Client: The target is a TIGR03792 family protein from Cyanobacteriota.

Target sequence: MVIEWLKIKVAPEMREQYIQKDAEIWTAFLSEYPGFLGKEVWINPDNSTEVILVIRWANREAWKSVPSDRLAAIEQQFAQQLAGSYPIIEAGEYQVRKFPQS

Starting nanobody: QVQLVETGGGLVQPGGSLRLSCTASGFTFSDRNMRWVRQAPGKGLEWLSGIYADGGYATYADSVKGRFTISRDNAKNTLYLQMNSLQPDDTAVYFCAAAKFDTRYVPNLSDEALYWGQGTQVTVSS

The predicted pose of the binder on its target:
Amino acid sequence: MVIEWLKIKVAPEMREQYIQKDAEIWTAFLSEYPGFLGKEVWINPDNSTEVILVIRWANREAWKSVPSDRLAAIEQQFAQQLAGSYPIIEAGEYQVRKFPQS
Amino acid sequence: QVQLVETGGGLVQPGGSLRLSCTASGFTFSDRNMRWVRQAPGKGLEWLSGIYADGGYATYADSVKGRFTISRDNAKNTLYLQMNSLQPDDTAVYFCAAAKFDTRYVPNLSDEALYWGQGTQVTVSS
């Protein structure tokens, strides 16, 4: 399992709209891919200008297999439905070494 | 050690064509979105074009759209820029650059670069 971790900059007044449109457009699109295992969205209660996206992939091949023309089309759709700029300010790739035990 | 090496620059007459190459080593080329940027004499950096890691999507600045074509060959770790209909204001040092972030989530072909080449001079004059 591979984690794609992203920190996104948002205007504070747009943060909740960003999270909602992200779910409606990006998460819905990624859910069609069998290697997509799920996504969490984290907020820092002391910093309203940041959103963390934690995206779980079955493996690195699954993560890299989403065609870039489809990624570009989804980003264009997202940008048309949500005004403002939402740059990635930090990113990481992590491998799950141990899973939670019950 | 990371290296990006541009070749193919030179002197060309107005209306002419050049093909730039950028050979990469020291990182996984096929994982990185790539771009071409130029710097004209006495000017700042101008982003020209970017291409996704898999080569499936590319974008262009309005100033070069229709004249320049970006492409990549991941088997050869090489990025290309085909430049047609060159004009004197295309005179610049041309750099290839590798994106700072490796992500499939947001296509950011004009964002911050982590690795830069040394540049190749293109001069267009009559």

Consultant: Every structure and effect on binding discussed here is a computed prediction, not a measurement.

Client: Does the nanobody mutant p.Tyr52Gln/p.Arg104Ala/p.Tyr105Glu retain, exceed or fall short of the starting design's binding?

Consultant: It is predicted to fall short, so the start remains the working design. There, binder Tyr52 in CDR2 rests against target Ser68 and Leu71. In CDR3, Arg104 lies along target Trp63, Lys64 and Leu71, while Tyr105 sits among target Leu6, Trp26, Leu30, Leu53 and Ile55 and hydrogen-bonds to Asp22 and Lys39. The mutant cannot be placed reliably. Glutamate probably suits that largely hydrophobic pocket poorly, but any of the substitutions could contribute.

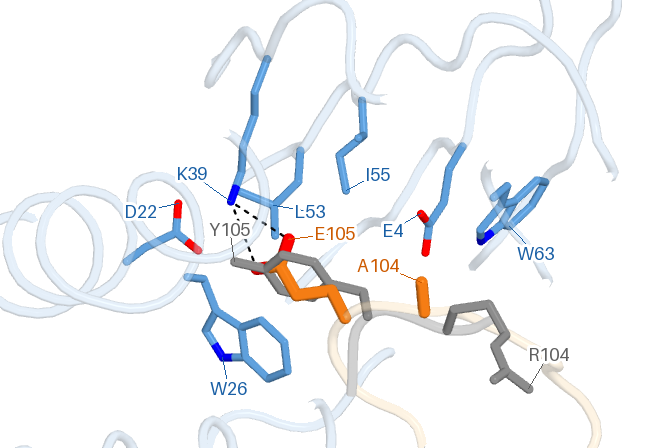
Binder p.Tyr105Glu and p.Arg104Ala, old side chains gray and new ones orange, with target residues including Trp26, Lys39 and Trp63 in blue. Only one of the repeated predictions is pictured each time, with dashes for its possible hydrogen bonds; a bond that most other predictions lack is treated as absent in the text.

Client: Is p.Tyr52Glu alone a stronger or weaker binder than the working design?

Consultant: Weaker, by prediction, and with no dependable binding geometry. Glutamate presumably cannot replace the aromatic ring against target Ser68 and Leu71, and it brings negative charge toward an already acidic helix.

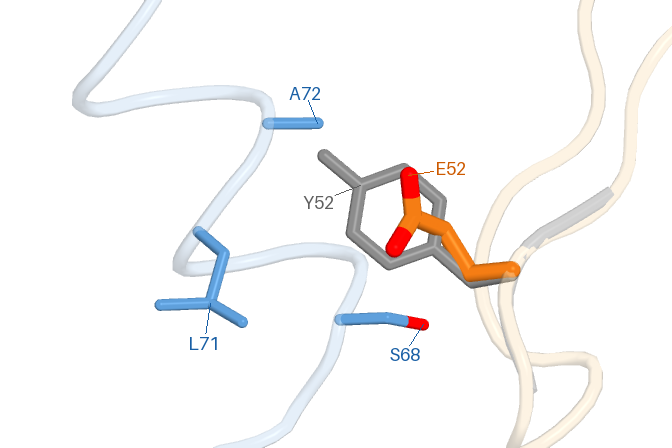
Binder p.Tyr52Glu overlaid on the earlier pose, beside target Ser68, Leu71 and Ala72.

Client: What is your verdict on p.Phe101Tyr/p.Arg104Pro: a help, a hindrance or neither?

Consultant: A predicted hindrance. Binder Phe101 normally covers the target strand around Ile88 to Ala91, and the backbone of binder Arg104 hydrogen-bonds to target Glu4. Tyrosine adds only a hydroxyl, whereas proline removes a long side chain and constrains the backbone. That makes proline the likelier cause, although the mutant's placement is uncertain and the effects cannot be separated.

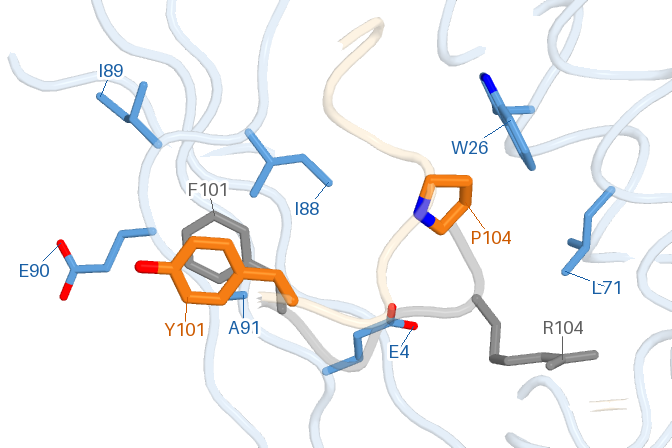
Binder p.Phe101Tyr/p.Arg104Pro overlaid on the earlier pose, with target Glu4, Leu71 and Ile88 to Ala91.

Client: Will the target be bound less tightly after p.Ala99Pro?

Consultant: No, about equally tightly in the model. Neither residue at this CDR3 position touches the target consistently. Binder Tyr57 loses its backbone hydrogen bond to target Ser68 at no evident cost. The working design stays unchanged.

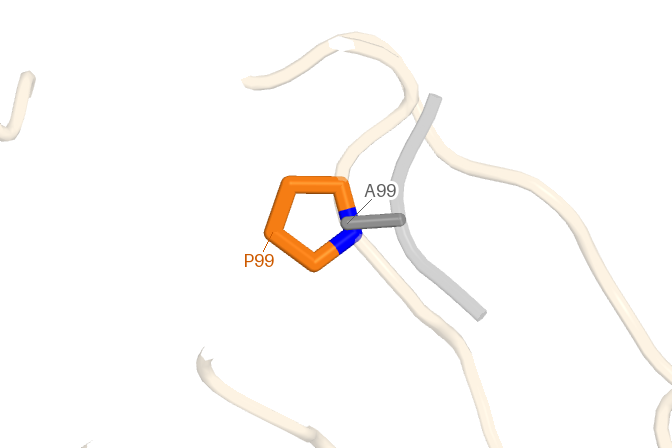
Binder p.Ala99Pro, with no target residue near enough to draw.

Client: Does p.Tyr52Phe/p.Tyr105Ile match, exceed or fall short of the working design?

Consultant: Its predicted binding falls short, and no clear pose emerges. Phenylalanine preserves the ring at binder position 52. Isoleucine at 105 remains hydrophobic but cannot make tyrosine's side-chain hydrogen bonds to target Asp22 and Lys39. Hydrophobicity alone may be insufficient there, though the missing hydroxyl at 52 could also matter.

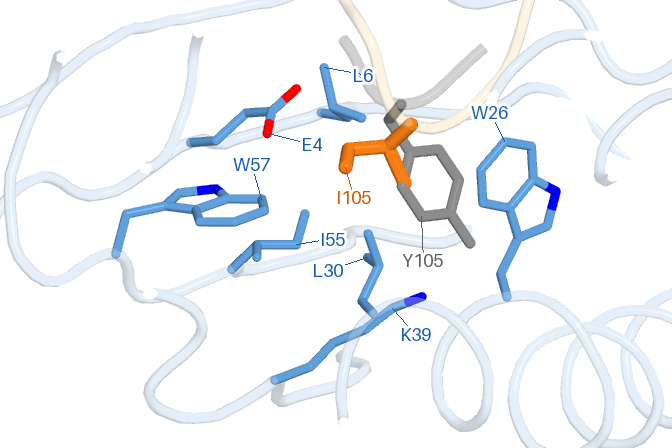
Binder p.Tyr105Ile among target Leu6, Trp26, Leu30, Lys39 and Ile55.

Client: Is p.Tyr105His stronger or weaker?

Consultant: Neither; it is modelled about on par and is not adopted. Histidine keeps the hydrogen bonds to target Glu4, Asp22 and Lys39 and most of the packing, losing contact with Leu30. This suggests that a smaller ring with polar atoms can do tyrosine's job.

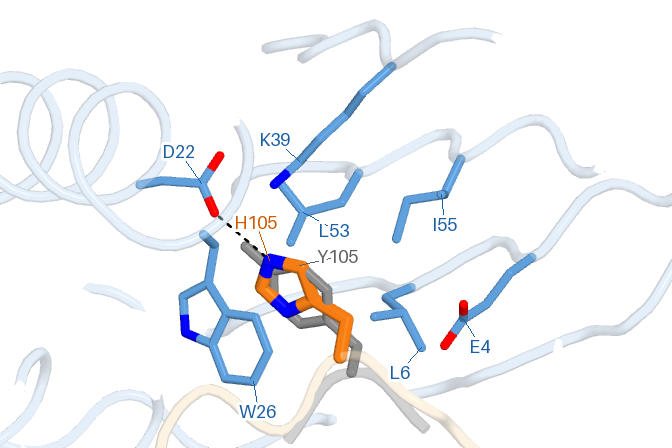
Binder p.Tyr105His with target Glu4, Asp22, Trp26 and Lys39.

Client: Is p.Asp31Gln/p.Phe101Gly a help, a hindrance or neither?

Consultant: A hindrance to predicted binding. Binder Asp31 in CDR1 forms a salt bridge with target Arg60, which neutral glutamine cannot do. Glycine removes the ring lying over target Ile88 to Ala91 and may loosen CDR3. Without a trustworthy pose, neither change can be singled out.

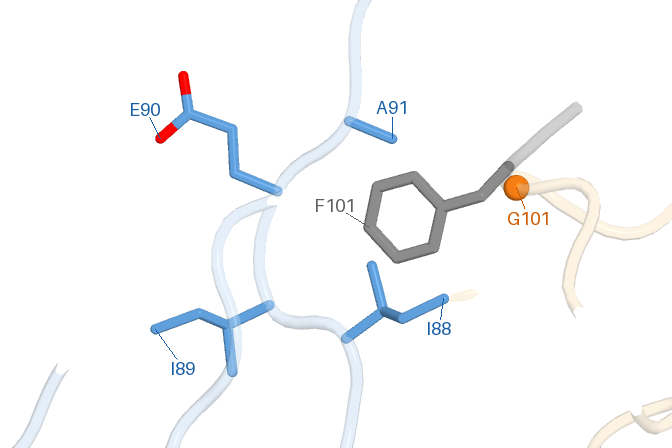
Binder p.Phe101Gly overlaid on the earlier pose, against target Ile88, Ile89, Glu90 and Ala91.

Client: Will p.Asp31His/p.Tyr57Ile hold the target less tightly?

Consultant: Yes, less tightly, the prediction says. Binder Tyr57 lies against target Ser68, Asp69 and Ala72 and hydrogen-bonds to Gln76. Isoleucine lacks its flat face and hydroxyl, while histidine gives up the negative charge facing target Arg60. Either loss might matter; the new contacts are unresolved.

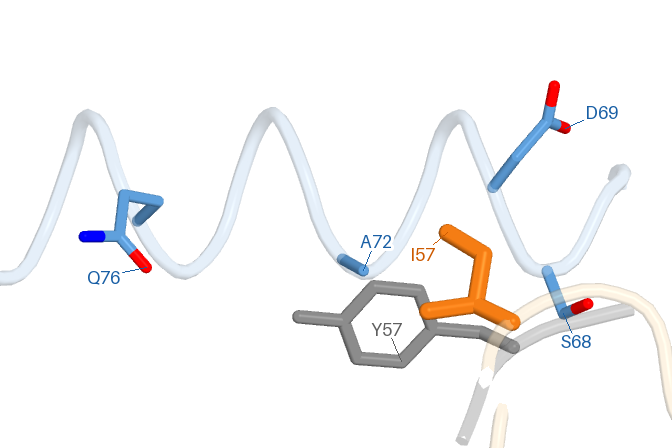
Binder p.Tyr57Ile beside target Ser68, Asp69, Ala72 and Gln76.

Client: Does p.Val106Met/p.Leu109Ile retain, exceed or fall short of the working design's binding?

Consultant: It is predicted to exceed it, and both substitutions enter the working design. Binder Val106 only grazes target Trp26, Glu75 and Ile88, whereas the longer, flexible methionine settles against Glu75. Binder position 109 makes no lasting contact before or after. The added reach is a plausible explanation, but isoleucine could also help shape CDR3.

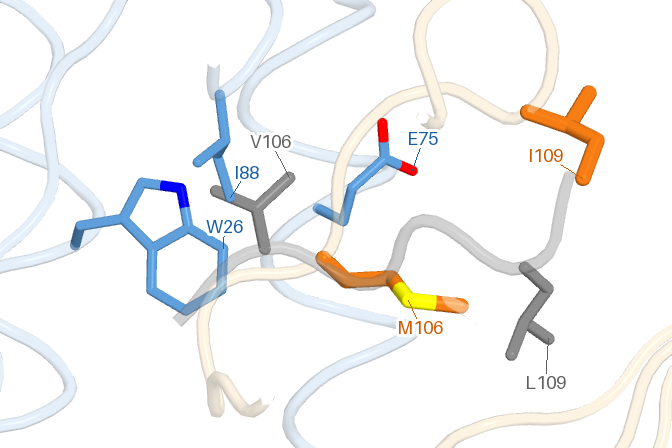
Binder p.Val106Met/p.Leu109Ile with target Trp26, Glu75 and Ile88.

Client: Is p.Tyr52Leu/p.Asp54Ile/p.Tyr57Asp stronger or weaker than that design?

Consultant: Much weaker, as computed. These CDR2 residues meet a target helix: both tyrosines contact its Ser68 and Ala72, and binder Asp54 hydrogen-bonds to that serine. The mutant, which has no convincing pose, removes both rings and the hydrogen-bonding side chain. The new binder Asp57 might also repel target Asp69.

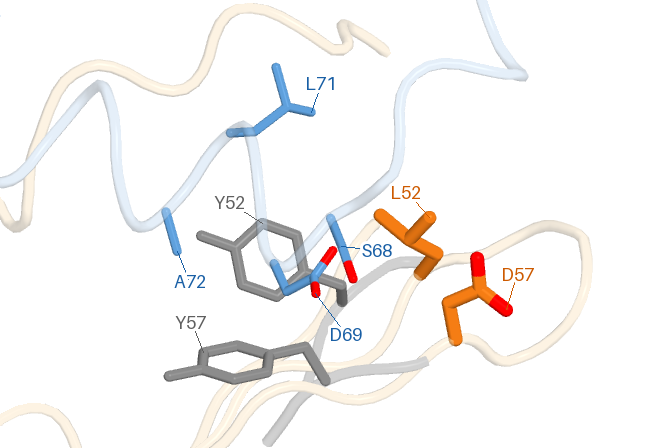
Binder p.Tyr52Leu and p.Tyr57Asp with target Ser68, Asp69, Leu71 and Ala72.

Client: What is your verdict on p.Asp31Gln/p.Pro107Tyr/p.Ala113Ser?

Consultant: A predicted help, and all three are carried forward. Binder Pro107 leans on target Ile88; tyrosine instead lies along target Glu75 and Gln76, hydrogen-bonding to Gln76 and, through its backbone, to Glu75. Unlike proline, it has a backbone NH to offer. Binder Ser113 bonds to the backbone of target Ile89, where alanine makes no stable contact.

Elsewhere, binder Arg104 gains bonds to the backbone of target Trp63 and Lys64, and binder Tyr105 takes over from Met106 in packing against target Glu75. Binder Thr103 and Arg104 release target Glu4, and binder position 31 loses its salt bridges to target Arg60 and Lys64. The rearranged CDR3 seems to outweigh those losses, though no single substitution can take the credit.

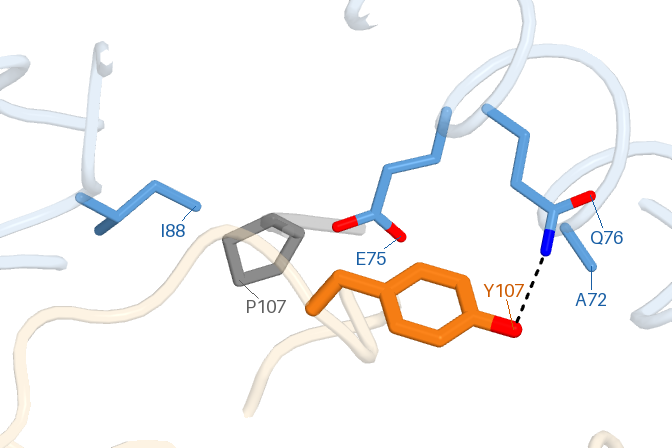
Binder p.Pro107Tyr with target Ala72, Glu75, Gln76 and Ile88.

Client: Will binding be less tight after p.Tyr107Pro/p.Asn108Gly?

Consultant: Yes, it is expected to be less tight. Binder Asn108 spans two parts of the target, bonding to Glu75 and to the backbone of Tyr86 and Ile88. Neither new residue holds a steady contact, and binder Ser110 and Ser113 lose bonds to target Ile88 and Ile89. New interactions, including a salt bridge from binder Glu112 to target Lys9, apparently do not compensate.

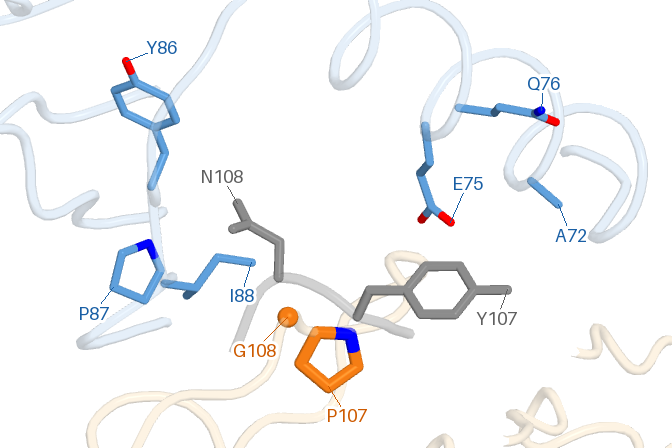
Binder p.Tyr107Pro/p.Asn108Gly with target Glu75, Gln76, Tyr86 and Ile88.

Client: Does p.Tyr52Lys/p.Arg104Tyr/p.Met106Leu make a stronger or weaker binder?

Consultant: A far weaker one in the prediction, with no settled placement. Binder Arg104 hydrogen-bonds to the backbone of target Trp63, Lys64 and Val66, an arrangement that tyrosine's hydroxyl is unlikely to reproduce. The mutant also loses the ring facing target Ser68 and Ala72 and alters the residue whose backbone meets target Glu75, so the cause may be shared.

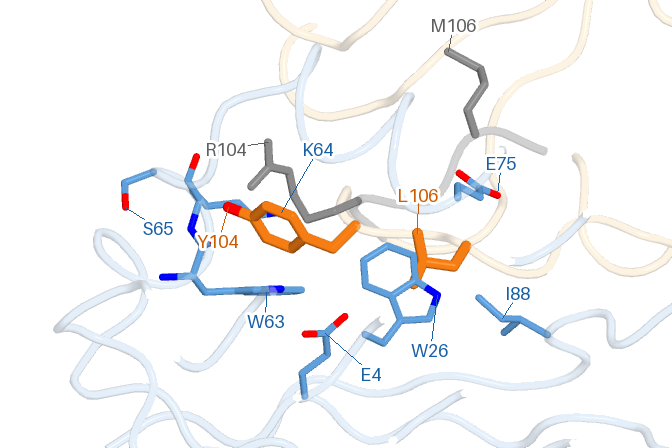
Binder p.Arg104Tyr and p.Met106Leu overlaid on the earlier pose, with target Trp63, Lys64 and Glu75.

Client: Does p.Asn108Val help, hinder or do neither?

Consultant: It hinders predicted binding greatly, leaving no reliable pose. Valine has no side-chain amide to bond with the backbone of target Tyr86. It also branches close to its own backbone, which may disfavor the loop shape that reaches target Glu75 and Ile88.

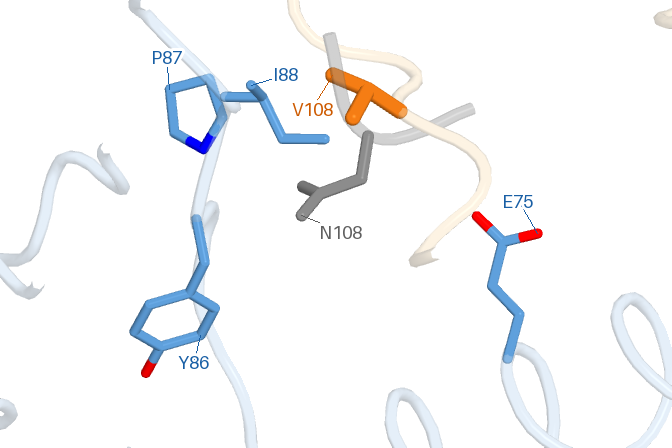
Binder p.Asn108Val with target Glu75, Tyr86, Pro87 and Ile88.

Client: Will the target be held less tightly after p.Tyr57Asn/p.Arg104Pro?

Consultant: Yes, far less tightly, as modelled. Asparagine offers less surface than tyrosine to target Ser68 and Asp69, and proline cannot donate arginine's hydrogen bonds to the target backbone around Lys64. Both patches probably suffer, although the mutant's own contacts cannot be assigned.

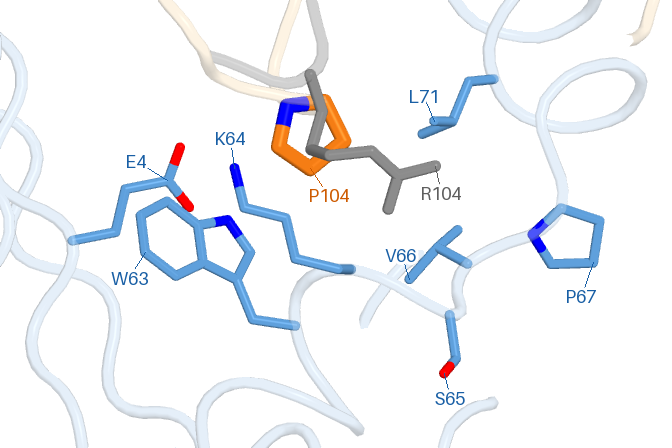
Binder p.Arg104Pro with target Trp63, Lys64, Val66 and Leu71.

Client: Does p.Asn108Lys equal, exceed or fall short of the working design?

Consultant: Its computed binding falls short. Lysine keeps the backbone pairing with target Ile88 and rests against that residue, but loses the bonds to target Glu75 and Tyr86. Neighboring binder Tyr107 also lets go of target Gln76. A long, charged side chain seems a poor substitute for the neutral amide.

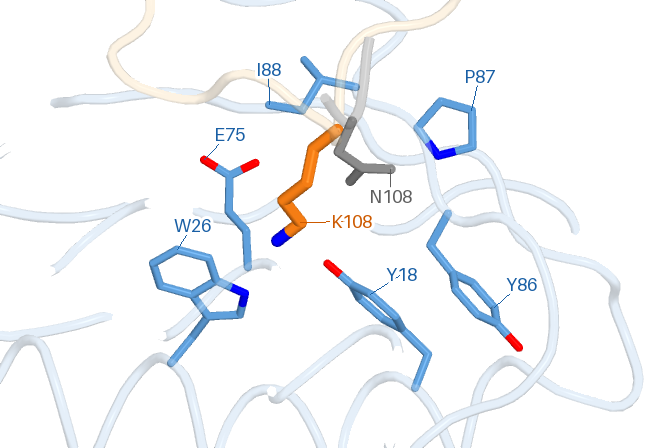
Binder p.Asn108Lys with target Tyr18, Trp26, Glu75, Tyr86 and Ile88.

Client: And does p.Ser110Phe retain, exceed or fall short of the working design's binding?

Consultant: It is predicted to fall far short. Binder Ser110 sits against target Pro87 and hydrogen-bonds to the backbone of Ile88. Phenylalanine keeps only the Pro87 contact, and binder Asn108 loses its hold on target Glu75, Tyr86 and Pro87. The bulky ring probably stops this stretch of CDR3 from lying close to the target loop.

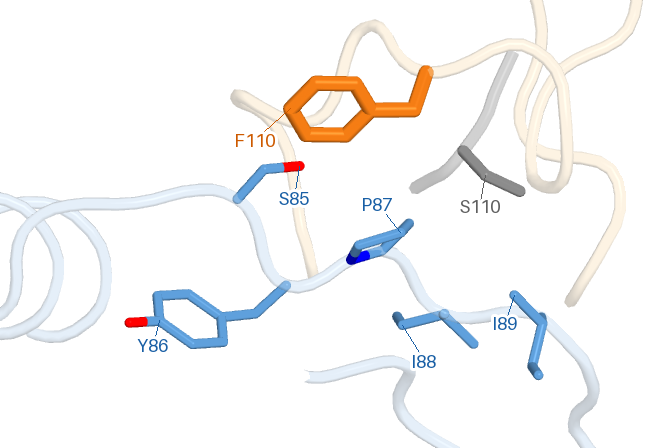
Binder p.Ser110Phe beside target Ser85 to Ile89.

Client: Is p.Asn108Gln a stronger or weaker binder?

Consultant: Stronger, by prediction, and it becomes the working design. Glutamine preserves asparagine's hydrogen bonds to target Glu75, Tyr86 and Ile88, while its packing shifts from Pro87 to Tyr86 and Ile88. The extra methylene plausibly improves the fit while keeping the amide chemistry.

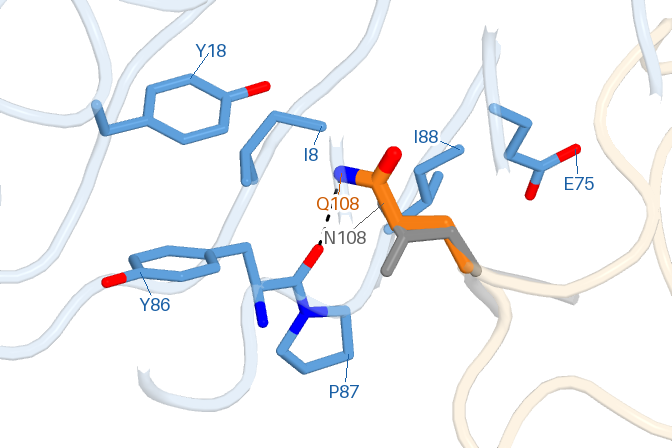
Binder p.Asn108Gln with target Glu75, Tyr86, Pro87 and Ile88.

Client: Which design comes out best overall?

Consultant: The one carrying p.Asp31Gln/p.Val106Met/p.Pro107Tyr/p.Asn108Gln/p.Leu109Ile/p.Ala113Ser. Its predicted binding is far better than the starting design's, and its interface is modelled with confidence.

Final nanobody: QVQLVETGGGLVQPGGSLRLSCTASGFTFSQRNMRWVRQAPGKGLEWLSGIYADGGYATYADSVKGRFTISRDNAKNTLYLQMNSLQPDDTAVYFCAAAKFDTRYMYQISDESLYWGQGTQVTVSS

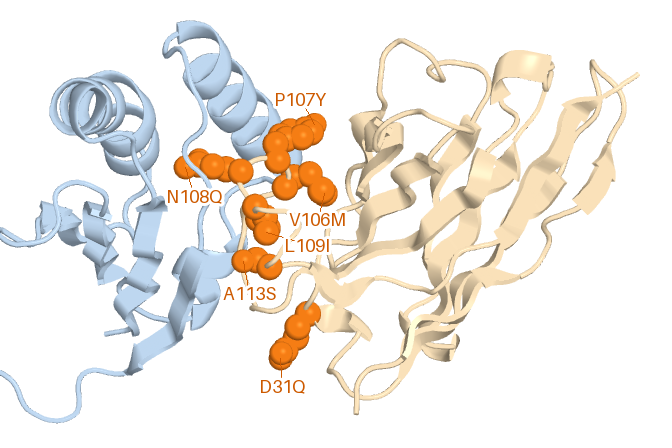
The whole final complex, with the target pale blue, the binder pale orange and side chains that differ from the start as orange spheres.

Client: What does this target want from a binder?

Consultant: The predictions favor an interface carried mainly by CDR3. Binder Arg104 supplies a long hydrogen-bond donor for the backbone of target Trp63, Lys64 and Val66, and acidic binder Asp102, never varied, pairs with target Arg60 and Lys64. The backbone of binder residues 106 to 108 engages target Glu75, with binder Tyr107 also reaching target Gln76. The clearest preferences are a neutral amide at binder 108, glutamine ahead of asparagine, and small serine over phenylalanine at 110.

Aromatic rings provide much of the remaining contact: binder Tyr52 and Tyr57 on the target helix around Ser68 and Ala72, binder Phe101 on target Ile88, Glu90 and Ala91, and binder Tyr105 by target Leu6 and Trp26. Histidine serves about as well at 105 in the starting design.

On the binder, the predictions argue against glutamate at 52, valine or lysine at 108, and bulk at 110. They also disfavor replacing Arg104 or removing the rings at 57, 101 and 105, although that evidence comes only from combined substitutions.